# Fitting a nanobody to a DsrE family protein

How does a binder grip a surface where some side chains are too small to hold and others are long, flexible and charged? This largely helical site on a DsrE family protein mixes alanines, a glycine and a tryptophan with acidic and basic residues, so shape and charge must be matched together.

Target sequence: MIMRVSVMVLGAPAESSASRLALAVLEAAWAAGAELDTVFLYHKGTYAALNRARQNDEWRRWSQLASAAGLRCVVCRTAWLSQMGAAATEIVPPFRLGGLADWLGACERSDRVLRFGSLS

Starting nanobody: QVQLVESGGGLVQAGASLRLSCAASGSISSSNIYRMGWYRQAPGKQRELVAAITSDGDRINYADSVKGRFTISRDRAKNMVYLQMNSLKPEDTAVYYCNFWYLAGGRLDYSWGQGTQVTVSS

Computed backbone of the complex, before any changes:
Amino acid sequence: MIMRVSVMVLGAPAESSASRLALAVLEAAWAAGAELDTVFLYHKGTYAALNRARQNDEWRRWSQLASAAGLRCVVCRTAWLSQMGAAATEIVPPFRLGGLADWLGACERSDRVLRFGSLS
Amino acid sequence: QVQLVESGGGLVQAGASLRLSCAASGSISSSNIYRMGWYRQAPGKQRELVAAITSDGDRINYADSVKGRFTISRDRAKNMVYLQMNSLKPEDTAVYYCNFWYLAGGRLDYSWGQGTQVTVSS
Repeated sequence: MIMRVSVMVLGAPAESSASRLALAVLEAAWAAGAELDTVFLYHKGTYAALNRARQNDEWRRWSQLASAAGLRCVVCRTAWLSQMGAAATEIVPPFRLGGLADWLGACERSDRVLRFGSLS
Repeated sequence: QVQLVESGGGLVQAGASLRLSCAASGSISSSNIYRMGWYRQAPGKQRELVAAITSDGDRINYADSVKGRFTISRDRAKNMVYLQMNSLKPEDTAVYYCNFWYLAGGRLDYSWGQGTQVTVSS
């Protein structure tokens, strides 16, 4: 009856539509009465958590889903380090560092798990 | 963008009750409103969900800290959402905001109210 949704985002905001599509799906799901669990940023999807993303509409939309729907916004630590080399201090709220355990927990709690973007 | 106005806040003693109301002003069809909610923010803290309800009433969520004490409801005809707050505690002290998610111009959008203060003294 009640659907719980998690998403993984693998493509950078500037290079693909992955994050934009993930946002649209999550926003529609919340409005329709679903519960939102986790967005997990992986591979180039980790670019959504860069400090300069504050100047872009997508950061505002992630922030609204976090505050309105309780969406957990997690950046894969190993992917972040691999892509950025930067310390955690570059990551902006609502995003925070996490790992595989966070994603596995999200999958366990969720009725739907969706991926946006690809590794290649 | 739809304007939202909260009312019903105030100063009360622990154990008392309050009822918050939120009205959407302007012209919006009730069939375009999808989900409404109450949120609160204490000084120095992030805004948190208190309760949410779908327009058809089919899905209701509560924060664990308010379950059994607070009841969310809505009036579809009036585009209103309510929060009945019973057995109030000092930790319920916060500015309470309402939030609507709705369709406007074929696009999903949301609005926040300006907030109403609830203060619970011991």

All structures and all gains or losses in binding are computational predictions, untested by experiment. Numbering runs sequentially along each chain, and residues belong to the nanobody unless labelled as the target's.

At the start, Arg35 in CDR1, the first binding loop, hydrogen-bonds to the backbone of target Trp30 and Ala34. In CDR2, Arg59 and Asn61 engage target Glu35. In CDR3, Trp101 lies against target Glu27 and Trp30, while framework residues Tyr39 and Trp112 reach target Ala68 and Gln64, respectively. Each mutant is built on, and compared with, the best design so far.

## Asn61Pro+Asn99His

Q: What do a proline in CDR2 and a histidine in CDR3 do?

A: Predicted affinity falls sharply. Asn61 ordinarily hydrogen-bonds to target Glu35, while Asn99 grazes target Ala68. The mutant has no reliable pose, leaving the cause unclear.

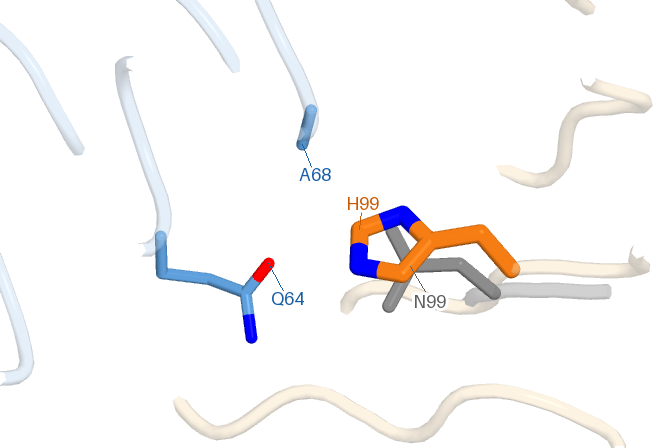
Asn99His near target Gln64 and Ala68, with the old side chain gray, the new one orange and target residues blue. Throughout, dashed lines are the polar contacts of just the one model drawn; a bond that most other predictions lack is treated as absent in the text.

## Arg59Tyr+Tyr110Gln

Q: What if CDR2 gains a tyrosine and CDR3 loses one?

A: The mutant ranks far worse. Tyr59 still touches target Gly33 but lacks arginine's salt bridge to target Glu35. Gln110 stays against target Gln64 without tyrosine's hydrogen bond to target Arg60. The pose shifts and Trp112 loses its hydrogen bond too, so the cost may be shared.

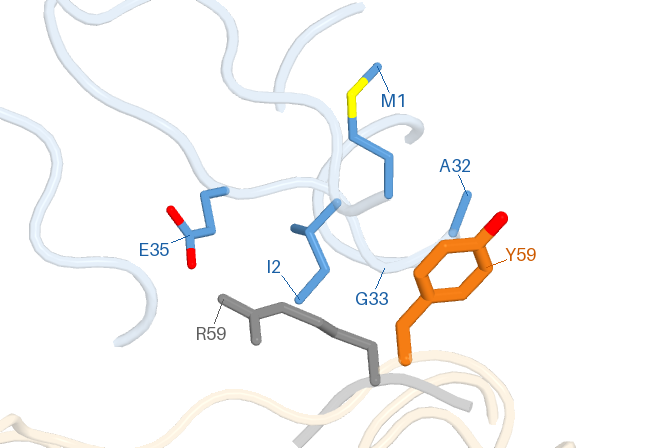
Arg59Tyr near target Ile2, Gly33 and Glu35.

## Arg59Tyr+Leu108Val+Tyr110Leu

Q: How does Tyr59 fare alongside two aliphatic substitutions in CDR3?

A: The combination underperforms in silico. The bridge to target Glu35 disappears again, and the binder shifts, losing Trp112's hydrogen bond. Val108's backbone now bonds to target Arg60 and Leu110 meets target Gln64 and Ala68, apparently without compensating.

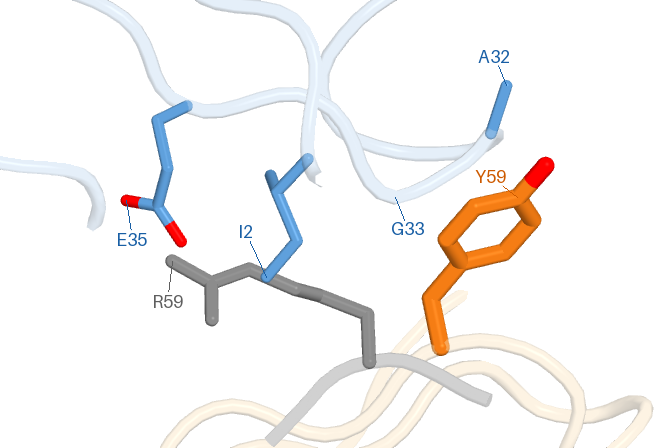
Arg59Tyr beside target Ile2, Ala32, Gly33 and Glu35.

## Tyr110Ala

Q: What happens when this CDR3 tyrosine shrinks to alanine?

A: Predicted affinity rises, and Tyr110Ala is carried forward. The hydrogen bond to target Arg60 gives way to one between Ala110's backbone and target Gln64. Trp101 gains contact with target Leu65, and Arg107 forms a salt bridge with target Asp57, despite approaching the positive target Arg60. Removing the ring may let the loop settle closer to the helix.

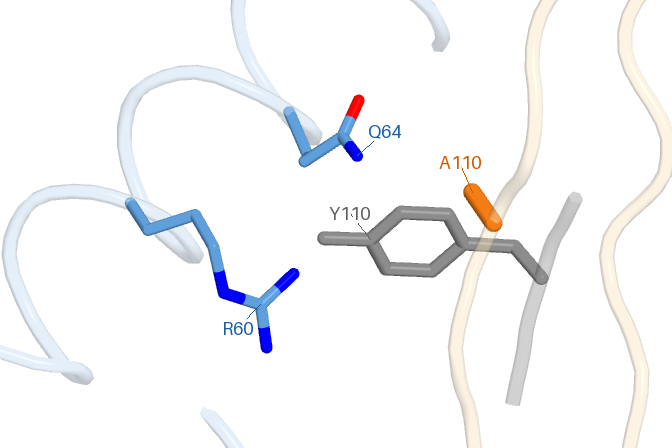
Tyr110Ala near target Arg60 and Gln64.

## Arg35Phe+Thr54Ala

Q: How do phenylalanine in CDR1 and alanine in CDR2 perform together?

A: They rank far worse, with no dependable pose. Thr54 only brushes the target, but Arg35 bonds to the backbone of target Trp30 and Ala34 and, in this design, pairs with target Glu35. Phenylalanine can do neither, making it the likelier cause.

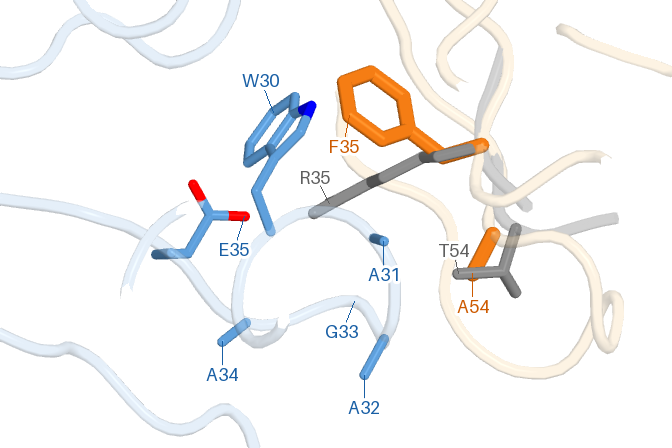
Arg35Phe+Thr54Ala laid onto the earlier pose, near target Trp30, Ala34 and Glu35.

## Leu108Lys

Q: What does a positive charge do at this CDR3 position?

A: Predicted affinity drops steeply. Leucine rests against target Glu27 and Ala31, whereas lysine contacts target Trp30 and bonds to its backbone. The binder shifts, and Arg35 loses its bond to target Ala34. Nonpolar packing seems to matter here, even beside a glutamate.

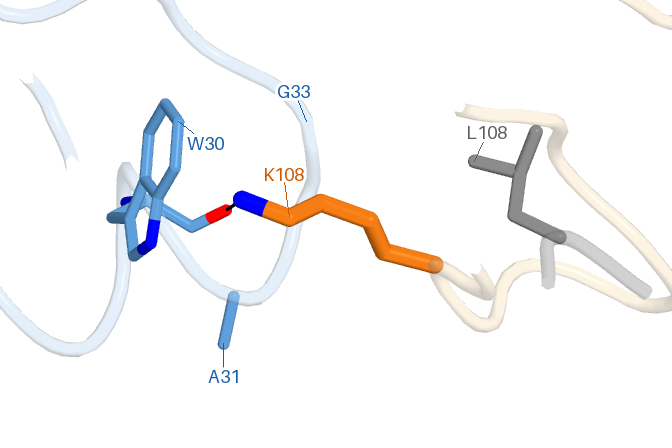
Leu108Lys near target Trp30, Ala31 and Gly33, with the old binder laid onto the new pose.

## Thr54Leu+Arg59Ser+Arg107Tyr

Q: What if position 54 grows while two arginines are replaced?

A: The mutant underperforms heavily in silico and cannot be placed with confidence. Before mutation, Thr54 skims the surface, Arg59 touches target Ile2 and Gly33, and Arg107 pairs with target Asp57. Losing that charge pair may contribute, though its effect is not isolated.

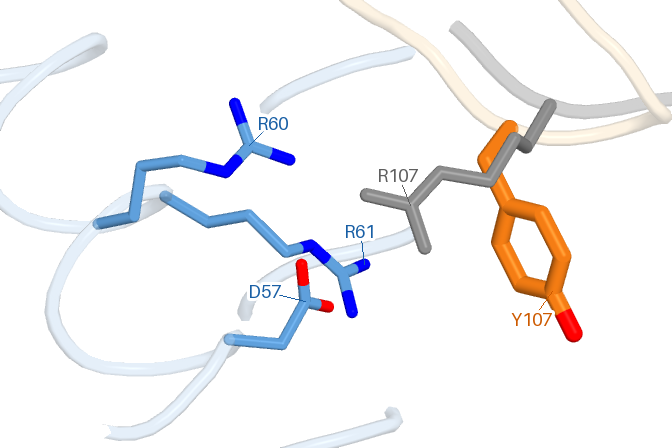
Arg107Tyr laid onto the earlier pose, near target Asp57, Arg60 and Arg61.

## Asn32Asp+Tyr34Arg

Q: How does CDR1 respond to two new, opposite charges?

A: The mutant ranks better, and both mutations join Tyr110Ala. Neither asparagine nor aspartate at position 32 contacts the target consistently, and Arg34 leans on target Ala31 just as tyrosine does. The contacts do not explain the gain.

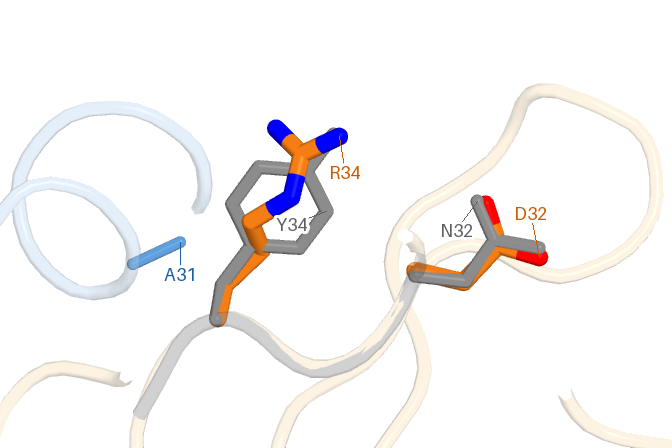
Asn32Asp+Tyr34Arg, shown with target Ala31.

## Thr54Gly

Q: What comes of removing this CDR2 side chain?

A: Predicted affinity falls a long way. Threonine lightly touches target Ala31, Ala32 and Gly33, while glycine makes no lasting contact. Arg59 picks up target Ala32, and Leu108 loses target Ala28. These modest changes hardly explain so large a drop.

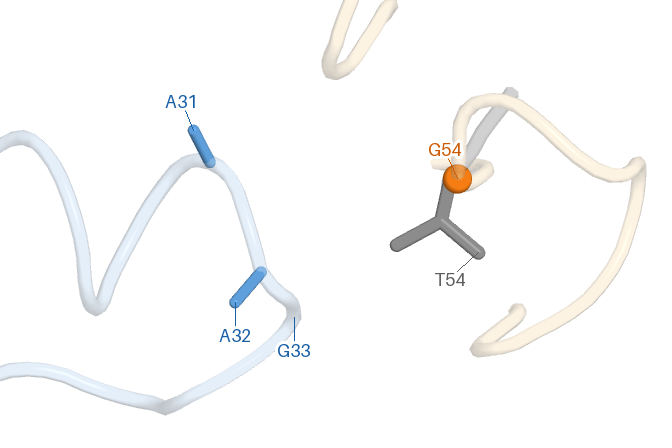
Thr54Gly near target Ala31, Ala32 and Gly33.

## Arg35Gln+Asp109Trp

Q: What if a charged residue in each of CDR1 and CDR3 turns neutral?

A: The pair ranks far worse. Gln35 hydrogen-bonds to target Trp30 but lacks arginine's reach to target Gly33 and Ala34. Asp109's salt bridge to target Arg60 vanishes, and Trp109 finds no stable partner. Either loss could matter.

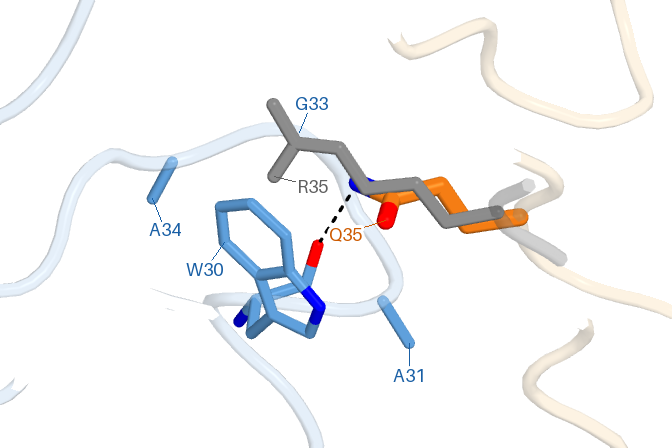
Arg35Gln near target Trp30, Gly33 and Ala34.

## Thr54Gly+Arg59Ile+Asn61Ser

Q: How does Gly54 fare with two more CDR2 mutations?

A: This mutant outperforms the best design so far in silico, and all three mutations are kept. None of the new residues holds a steady contact, so Arg59's packing on target Ile2 and Gly33 and Asn61's bond to target Glu35 are gone. Instead, Ile60 meets target Gly33, while Arg35 trades target Gly33 and Ala34 for target Ala31.

Since Thr54Gly alone ranks far worse, its effect appears to depend on its neighbours, perhaps through the shape of the loop.

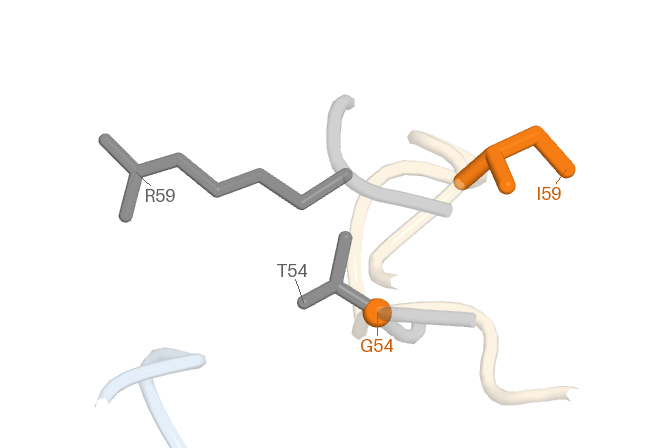
Thr54Gly+Arg59Ile, with the old binder laid onto the new pose and no target residue close enough to draw.

## Arg35Tyr+Arg107Tyr+Ala110Tyr

Q: What do three tyrosines across CDR1 and CDR3 bring?

A: Predicted affinity plunges, and no trustworthy pose emerges. The mutations remove the arginines that engage target Trp30 and Asp57, and restore bulk where Ala110's backbone meets target Gln64. Their separate effects are unknown.

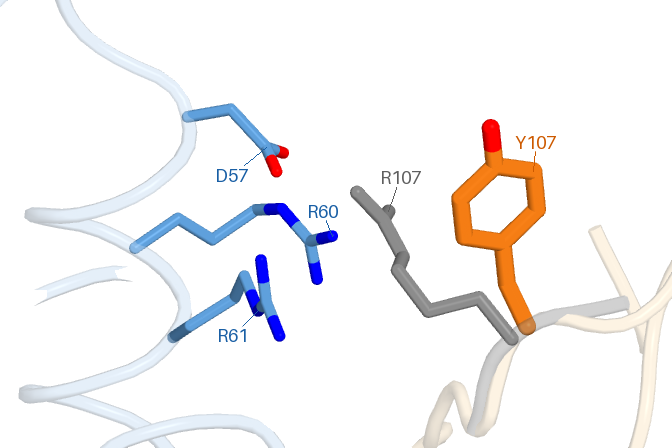
Arg107Tyr overlaid on the earlier pose, beside target Asp57, Arg60 and Arg61.

## Ile60Val

Q: What does trimming one carbon from this CDR2 residue do?

A: The mutant ranks far worse. Isoleucine reaches target Gly33, but valine has no persistent contact. Arg35 and Ile59 take up contact with that glycine, while Arg107 stops packing against target Arg61. Isoleucine's extra length may be needed to reach a residue with no side chain.

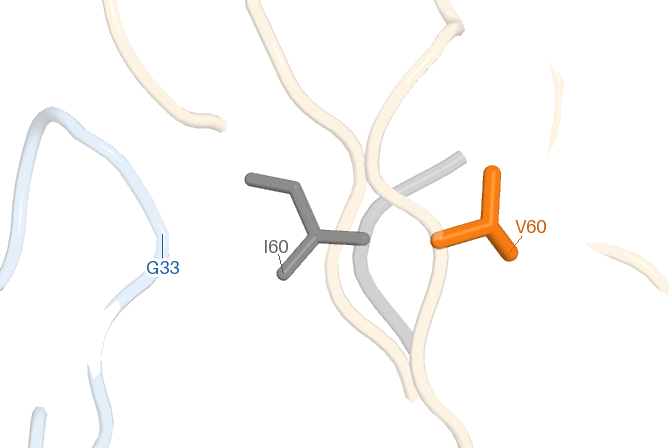
Ile60Val near target Gly33.

## Arg35Trp

Q: How does tryptophan compare with arginine at this CDR1 position?

A: It underperforms by a wide margin in silico, without a credible pose. Arg35 lies against target Trp30 and Ala31 and bonds to the former's backbone. A rigid ring system probably cannot reproduce that combination of slender chain and hydrogen-bonding tip.

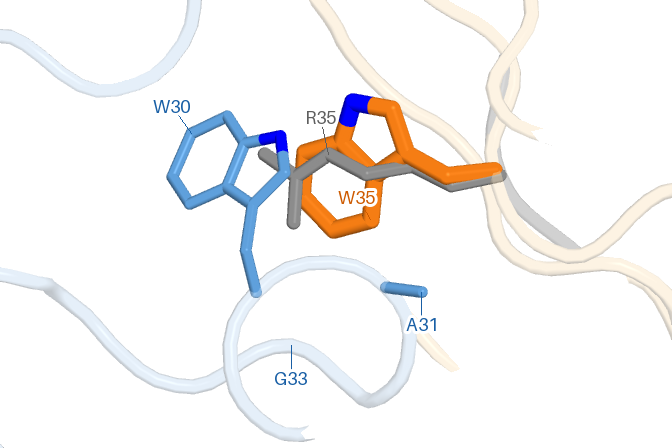
Arg35Trp laid onto the earlier pose, near target Trp30, Ala31 and Gly33.

## Arg34Leu+Arg35Phe+Arg107Ser

Q: What happens when three arginines give way to uncharged residues?

A: Predicted affinity falls sharply, and the placement is uncertain. Arg34 only grazes target Ala31, so losing Arg35's bond to target Trp30 or Arg107's bridge to target Asp57 seems the likelier explanation.

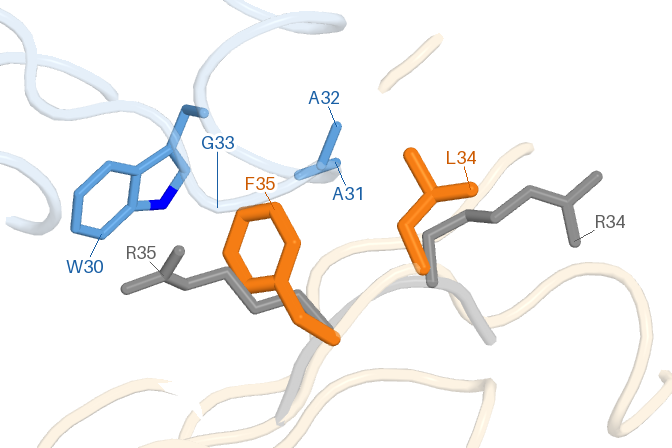
Arg34Leu+Arg35Phe overlaid on the earlier pose, near target Trp30 and Ala31.

## Arg35Val+Ile60Thr

Q: How do shorter, branched side chains serve in CDR1 and CDR2?

A: They rank far worse, and the pose is unresolved. Arg35 and Ile60 together cover target Trp30, Ala31 and Gly33. The replacements may fall short of that patch, and valine's side chain cannot hydrogen-bond.

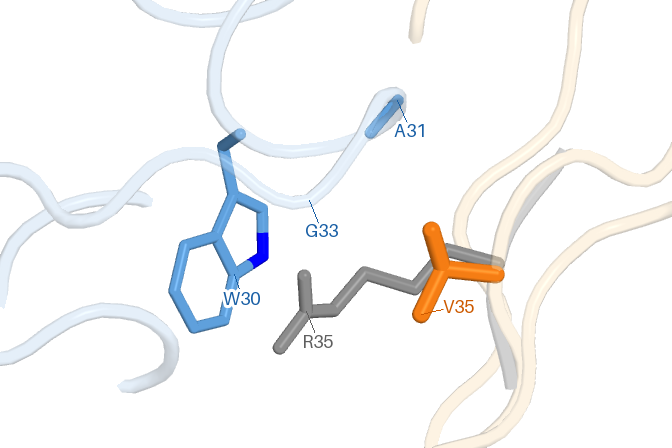
Arg35Val laid onto the earlier pose, near target Trp30, Ala31 and Gly33.

## Ile60Met+Trp101Tyr

Q: What about conservative swaps in CDR2 and CDR3?

A: The mutant underperforms severely in silico, with no reliable pose. Ile60 touches target Gly33, while Trp101 spans target Trp30, Gln64, Leu65 and Ala68. Tyrosine's smaller ring may cover too little, though methionine could also be responsible.

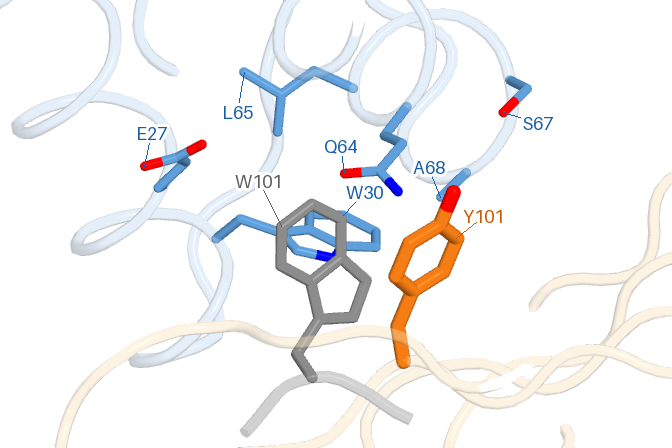
Trp101Tyr near target Trp30, Gln64, Leu65 and Ala68.

## What this target wants

The best design overall carries Asn32Asp+Tyr34Arg+Thr54Gly+Arg59Ile+Asn61Ser+Tyr110Ala. It ranks far better than the start, and its interface is predicted with confidence.

Final sequence: QVQLVESGGGLVQAGASLRLSCAASGSISSSDIRRMGWYRQAPGKQRELVAAIGSDGDIISYADSVKGRFTISRDRAKNMVYLQMNSLKPEDTAVYYCNFWYLAGGRLDASWGQGTQVTVSS

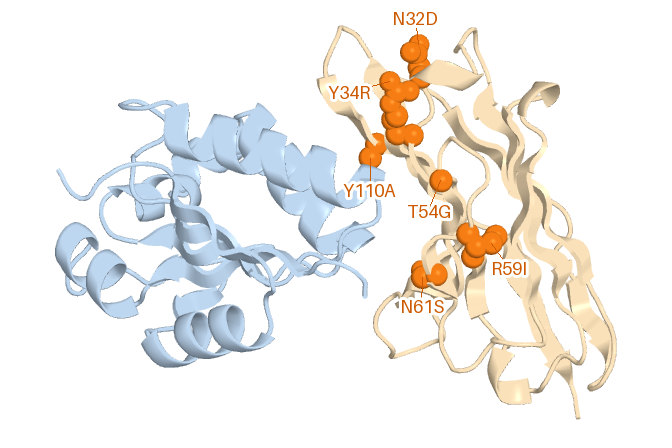
The final complex, with the target pale blue, the binder pale orange and mutated side chains as orange spheres.

Around target Trp30 to Gly33, the predictions favor side chains that reach in close: arginine at position 35 for a backbone hydrogen bond, and isoleucine at 60 for packing. They also favor nonpolar Leu108 against target Glu27, Ala28 and Ala31. Single mutations support each choice.

Broad, aromatic Trp101 spans both helices, while Tyr39 and Trp112 hydrogen-bond to target Ala68 and Gln64. Arg107 and Asp109 complement the charges of target Asp57 and Arg60. None of these binder residues is mutated alone, so their importance is inferred. At position 110, the predictions favor a small alanine, whose backbone bonds to target Gln64.

They argue against replacing Arg35, shortening Ile60, putting lysine at 108 or giving up the CDR3 salt bridges. Glycine at 54 is favored only in the company of Ile59 and Ser61, so that loop is best judged as a unit.